Shaping a nanobody against ribosomal protein L35AE/L33A

The target is a protein annotated as ribosomal protein L35AE/L33A, from Mucilaginibacter sp. E4BP6, and the sequence used may be just one domain of it. Its site combines a strand, a helical surface and nearby loops. The binder is a nanobody, a single antibody domain, numbered sequentially along its chain. All structures and binding effects here come from computation, not experiment.

Target sequence: MTVSLIISIPDKMLVYYTVNCFGNKRETKIYLPTAIISYEYRQVRKYIKGMRLKIYGRNGDSVTLREDMDGYRQGELDQIVAFIAELKP

Starting nanobody: QVQLVESGGGLVQAGGSLRLSCAASRSIFSNLIMGWYRQAPGKQRELVADITSGGTTNYADSVKGRFTIARDNAKNTAYLQMNSLKPEDTAVYYCNAALSYRVRLDLWGQGTQVTVSS

The predicted pose of the binder on its target:
């Protein structure tokens, strides 16, 4: 599975793009000024733990970025949170 | 709003040097990966060099040993020192930023022309 995360500065959109092993494409777009975010440490299992950033769009779409399962470092997640905050009114 | 402005291009003879600058309009620069890309007529845009917030550098094979990327976080500016320039280095050079290699920003400057005469 290939994952691409792009923040469009002009459009104020987060675009989360995945291509599975069959070539099927999925694109999730979230307008950041009205998004709701949850950023917290979670431990699901003994070896599945870390920061989790969930971004909820107005239309019910969401993107989850996890330190433990998706390979995002806490520093990356901190930067994304800060950048989203700059885009809010 | 974050903006990137390239400067420092020009016409230079083969073997010469140029220093490109990329200035960011916001102080968040210190947390970004800064990169230089180039596009020659009729070719695809290619990575030339990038530098992480921590100072780790990466270069395209074609420029290793000749180009040096650096950053000055106090000035929100990335630099590309281009030495031993060759005619094949002729291109429009673009600056781009990212939060990480996996999280890209859709933000490009207008570019600066570098022309290397033989």

The nanobody's CDR3 loop (here, positions 99 to 107) pairs backbone to backbone with the target's strand at Leu5 and Ile7, and touches the target's helical Glu76, Ile80 and Phe83. Its CDR1 loop (positions 26 to 32) reaches target Gln79, Phe83 and Glu86. Each design adds two nanobody mutations to the best design so far, called the reference.

We begin with Arg102Lys and Arg104Met. Arg102 hydrogen bonds to the backbone of target Asp70 and Gly71 and rests on Tyr72, while Arg104 pairs with the strand. Given these mutations, the model expects diminished binding. It cannot place the nanobody with confidence, so any explanation is tentative, but lysine has fewer hydrogen bond donors than arginine to offer that target loop.

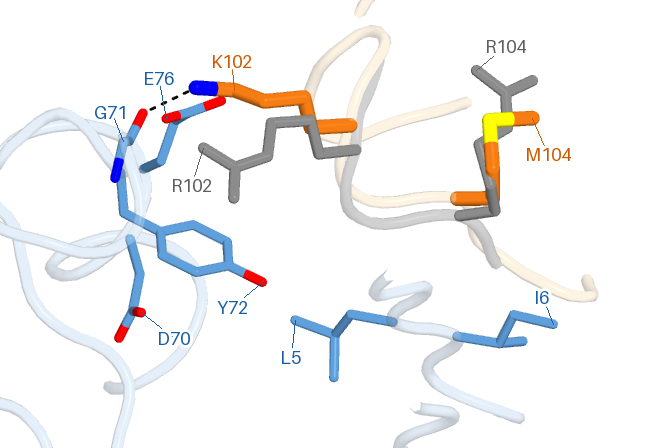
Arg102Lys and Arg104Met near target Leu5, Asp70, Gly71 and Tyr72, with old side chains gray, new ones orange and target residues blue. Each close-up shows one of several predicted models, with close polar atoms joined by dashes; the text counts only contacts that most of the models share.

Next come Ile28Leu, at a residue touching target Phe83, and Arg102Tyr, at the arginine holding the target loop. The binder bearing them is predicted to underperform the reference. Again no reliable pose emerges. Both designs so far remove Arg102, which suggests its hydrogen bonds matter.

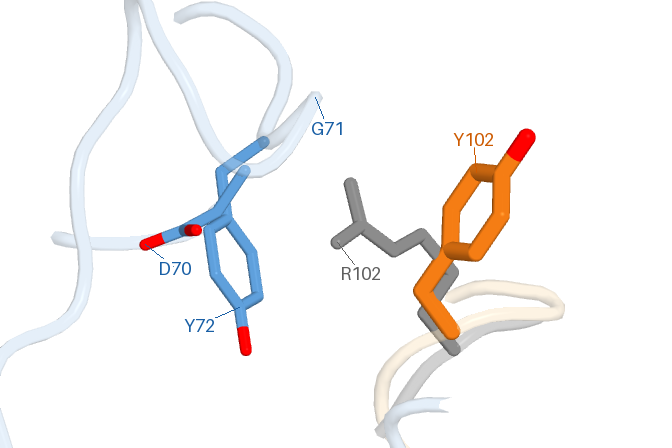
Arg102Tyr beside target Asp70, Gly71 and Tyr72.

Ile28Met and Leu99Ile alter two hydrophobic contacts: Ile28 lies against target Phe83, and Leu99 against Ile80 and Phe83. In the calculations, the pair appears to boost binding greatly, and it becomes the reference. Met28 reaches target Ala82 as well, and Ile99 adds Glu76 and Gln79, so the gain plausibly comes from covering more of the helix. The nanobody's Arg102 also gains a backbone bond to target Leu5, while its Asp106 now sits near the like-charged target Asp11.

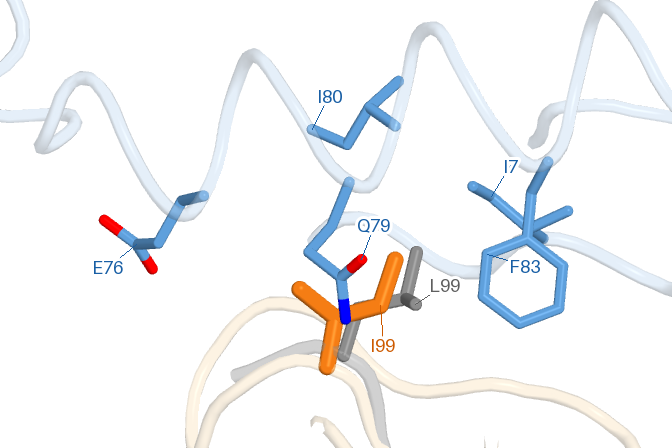
Leu99Ile among target Glu76, Gln79, Ile80 and Phe83.

Arg104Val and Leu105Asn change a strand-pairing residue and a neighbor that nestles against target Ile7 and Phe83. With these, the model expects much weaker binding. The pose is uncertain, but asparagine's polar amide is probably a poor match for that greasy surface.

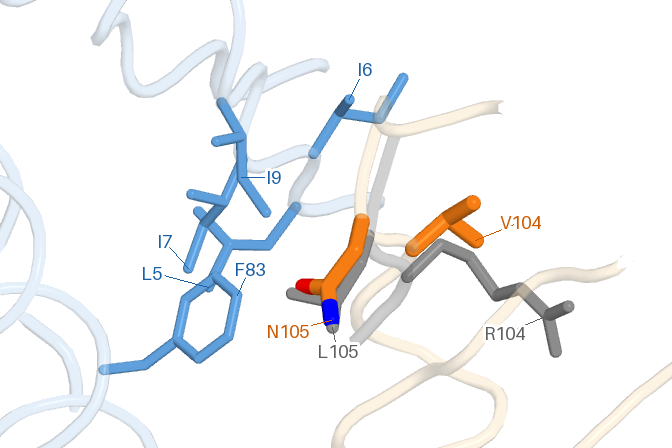
Arg104Val and Leu105Asn near target Leu5, Ile7 and Phe83.

Ile99Leu restores the original residue against the helix, and Asp106Gly removes a side chain that hydrogen bonds to target Ser8. This binder is predicted to fall far short of the reference, with no dependable pose. Leucine may give back the helix coverage, and flexible glycine may loosen the backbone pairing with target Ile7.

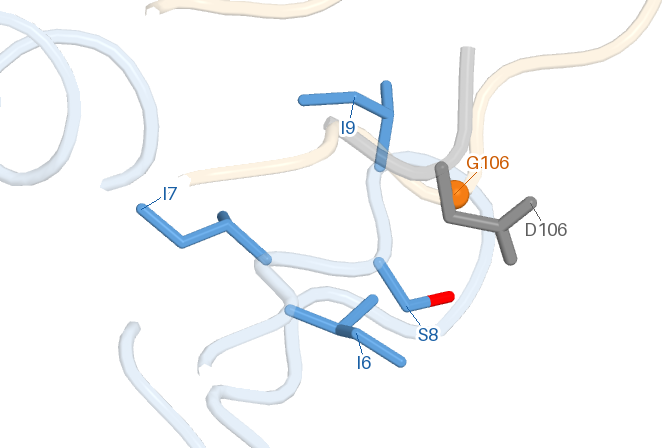
Asp106Gly beside target Ile7, Ser8 and Ile9.

Val103Tyr and Leu105Thr replace a valine tucked against target Leu5, Tyr72 and Ile80, and the leucine on Ile7 and Phe83. Computationally, they appear to compromise binding severely. The model settles on no clear arrangement. Tyrosine may be too bulky here, and threonine too small and polar.

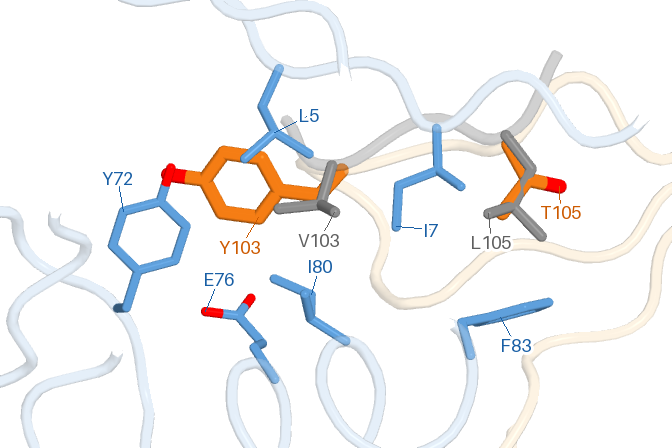
Val103Tyr and Leu105Thr among target Leu5, Ile7, Ile80 and Phe83.

Val103Tyr is then paired with Asn31Ser, at a residue that only grazes target Gln79. The model expects greatly diminished binding, again without a trustworthy pose. Tyr103 is common to both of these designs, making crowding between strand and helix the likelier cause.

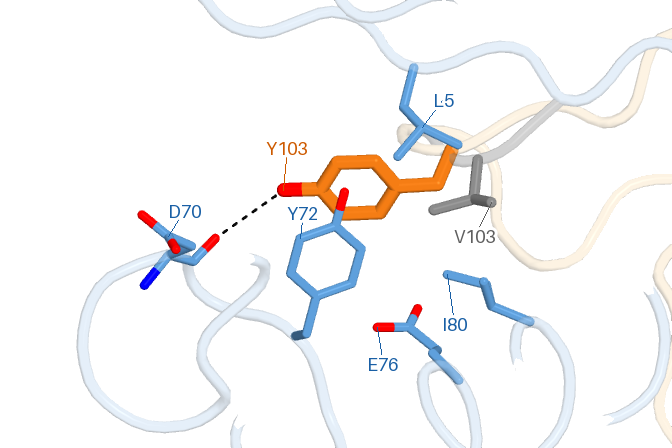
Val103Tyr near target Leu5, Tyr72 and Ile80.

Asn31Asp and Leu105Ile revisit the light touch on target Gln79 and the contact with Ile7 and Phe83. The binder bearing them is predicted to outperform the reference and takes its place. Asp31 hydrogen bonds to Gln79, Ile105 meets target Ile9 and Phe83, and the nanobody's Asp106 gains a backbone bond to Ile9. Isoleucine stays hydrophobic and favors extended backbones, which may help lengthen the pairing, though either mutation could contribute.

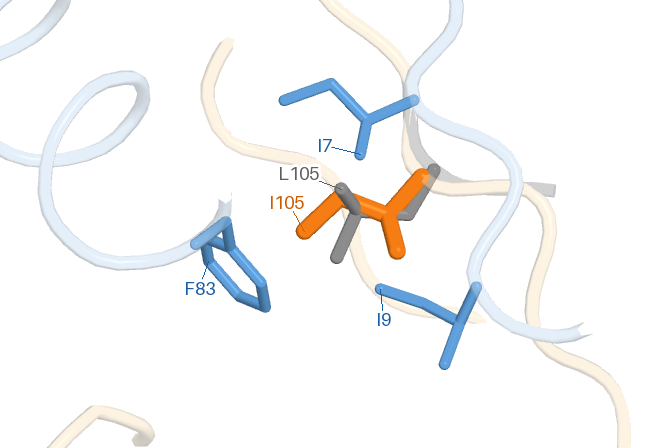
Leu105Ile beside target Ile7, Ile9 and Phe83.

Ile105Leu reverses that swap, and Asp106Ser shortens the residue bonded to target Ser8. In the model, they appear to weaken binding. Leu105 returns from target Ile9 to Ile7. Ser106 keeps its backbone bonds but loses the hydrogen bond to Ser8, and easing the repulsion from target Asp11 apparently does not make up for these changes.

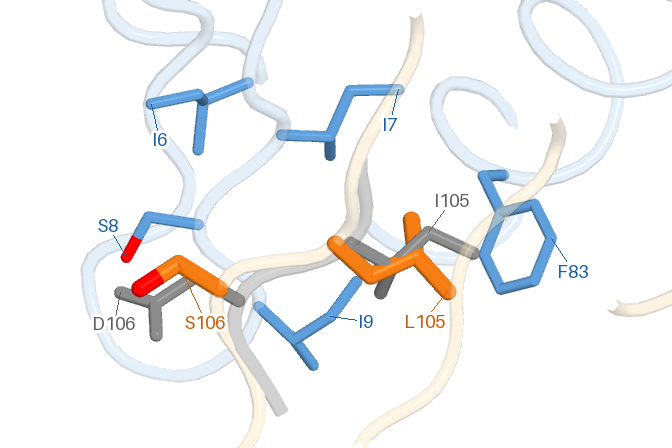
Asp106Ser and Ile105Leu along target Ile7, Ser8, Ile9 and Phe83.

Ser100Leu and Asp106Leu replace two polar residues, hydrogen bonded to target Glu76 and Ser8 respectively. Given both, the model expects far poorer binding. Neither leucine side chain can make such a bond, but with no convincing pose we cannot say which change matters.

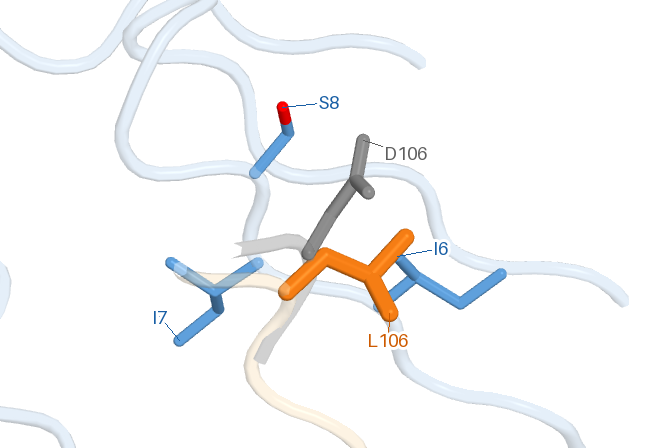
Asp106Leu near target Ile6, Ile7 and Ser8.

Ser27Trp enlarges a residue with no lasting target contact, while Asp106Glu lengthens the acid beside target Ser8. This binder is predicted to beat the reference and replaces it. Trp27 settles against target Glu86, and Glu106 keeps the contacts aspartate made. The added tryptophan surface is the more visible explanation, although it is not tested alone.

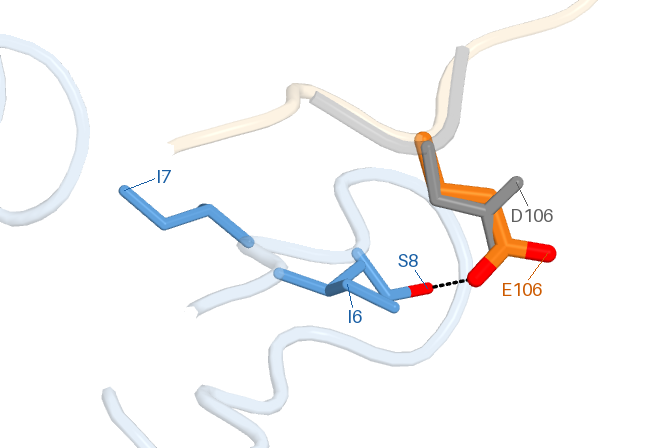
Asp106Glu near target Ile6, Ile7 and Ser8.

Trp27Arg and Leu107Phe change the residues resting on target Glu86 and Ile9. The calculations suggest they compromise binding. Arg27 finds no stable partner despite the nearby acid, and Phe107 still touches Ile9. The nanobody's Arg104 and Glu106 pick up target Ile6, but Glu106 lets go of Ser8. Losing that bond and the tryptophan contact may explain the drop.

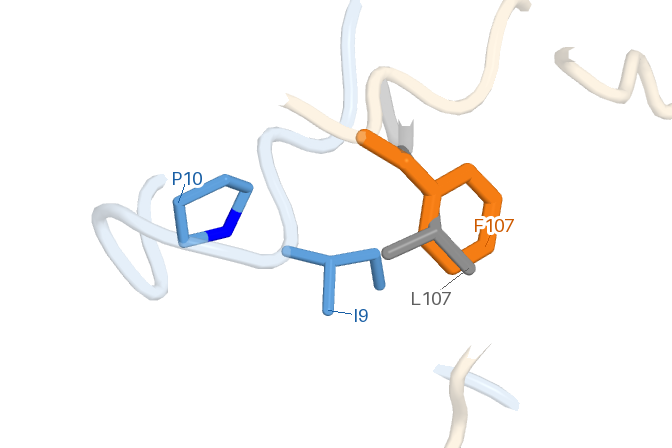
Leu107Phe beside target Ile9 and Pro10.

Phe29Lys and Leu32Phe alter two residues that cover target Phe83, with Phe29 also touching Gln79. Here the model expects sharply diminished binding. Both replacements merely brush Gln79, and the nanobody's Glu106 loses its bond to target Ser8. Uncovering the hydrophobic Phe83 ring is the likely cost.

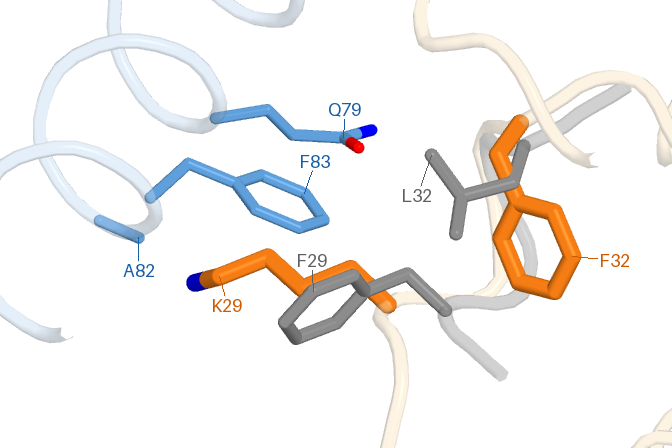
Leu32Phe and Phe29Lys near target Gln79, Ala82 and Phe83.

Phe29Ser removes the same ring from target Gln79 and Phe83, and Arg104Tyr changes a residue paired with Leu5 and Ile7. The resulting binder is predicted to underperform the reference. Ser29 hydrogen bonds to Gln79, while Tyr104 preserves the pairing and adds target Ile6. These gains seem not to repay the lost contact with Phe83.

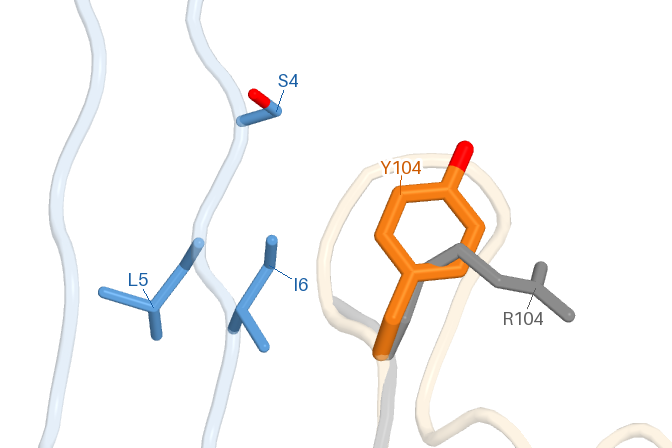
Arg104Tyr along target Ser4, Leu5 and Ile6.

Arg26Leu and Ser100Leu give up a salt bridge to target Glu86 and a hydrogen bond to Glu76. In the model, they appear to boost binding, and this becomes the reference. Leu26 lies on target Phe83, and Leu100 on Tyr72, Glu76 and Ile80. The nanobody's Trp27 now also reaches target Ile9 and Leu87 and hydrogen bonds to the Phe83 backbone, although its Ile99, Val103 and Ile105 each shed a contact. Burying hydrophobic surface seems worth more than the polar bonds. It also casts suspicion on Leu106 in the earlier design containing Leu100.

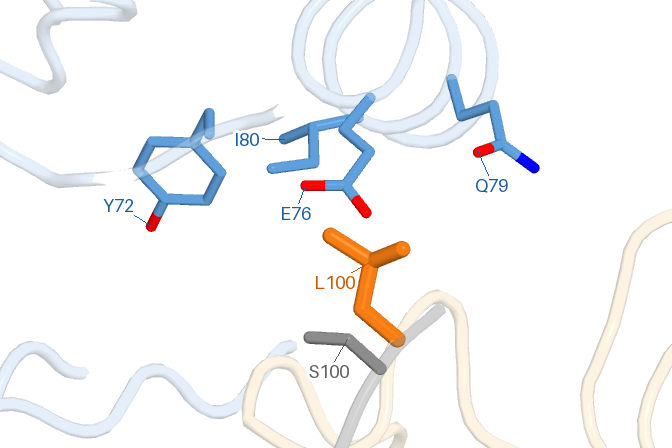
Ser100Leu among target Tyr72, Glu76, Gln79 and Ile80.

Trp27Tyr shrinks that well-connected ring, and Glu106Leu removes the acid bonded to target Ser8. With these, the model expects much weaker binding. Tyr27 loses target Ile9 and the bond to Phe83, while Leu106 stays paired with the strand but loses the Ser8 bond. The nanobody's Leu26 also slips off Phe83, and its Arg102 loses the backbone bond to target Leu5. Both loops appear to loosen.

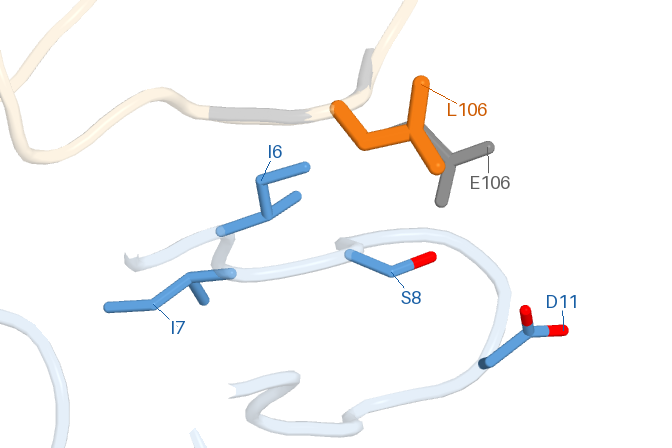
Glu106Leu near target Ile7, Ser8 and Asp11.

Leu26Ile and Asp31Gly change a residue on target Phe83 and one that now only skims Gln79. This binder is predicted to perform like the reference, which stays. Ile26 retains Phe83, and Gly31 bonds to Gln79 through its backbone. The nanobody's Met28 gains target Gln79 while its Ile99 loses Ile80, changes that may roughly cancel.

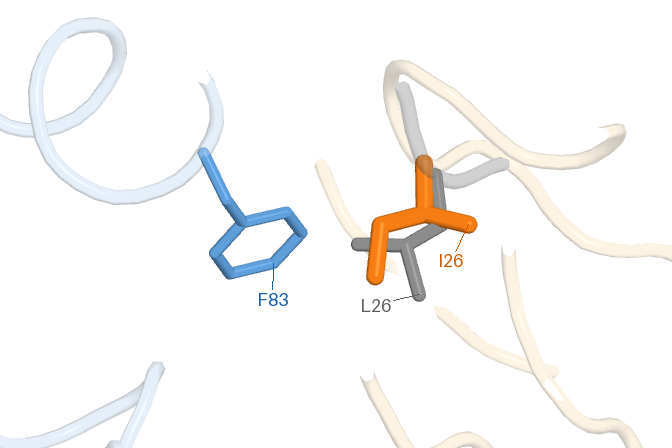
Leu26Ile beside target Phe83.

The best design overall therefore carries Arg26Leu, Ser27Trp, Ile28Met, Asn31Asp, Leu99Ile, Ser100Leu, Leu105Ile and Asp106Glu. It is predicted to bind far better than the start, with a confidently modelled interface.

Final nanobody: QVQLVESGGGLVQAGGSLRLSCAASLWMFSDLIMGWYRQAPGKQRELVADITSGGTTNYADSVKGRFTIARDNAKNTAYLQMNSLKPEDTAVYYCNAAILYRVRIELWGQGTQVTVSS

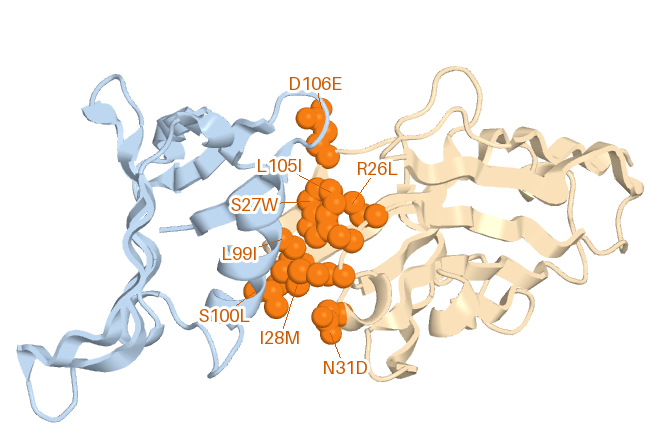
The final complex, with the target pale blue, the nanobody pale orange and side chains that differ from the start as orange spheres.

What does this target want? Since mutations came in pairs, individual preferences are inferences, but the predictions favor a CDR3 whose backbone pairs with target Leu5, Ile7 and Ile9, and hydrophobic cover for Ile80 and Phe83. In CDR3, that means isoleucine at 99 and 105, leucine at 100 and a compact valine at 103. Arginine at 102 holds the target's Asp70 and Gly71 backbone, and an acid at 106 bonds to Ser8 despite nearby Asp11.

In CDR1, the predictions favor tryptophan at 27 and nonpolar residues around target Phe83: leucine or isoleucine at 26, methionine at 28, phenylalanine at 29 and leucine at 32. Position 31 seems more forgiving. They disfavor polar side chains at 29 or 105, a bulky ring at 103, and giving up the arginine at 102, the tryptophan at 27 or the acid at 106.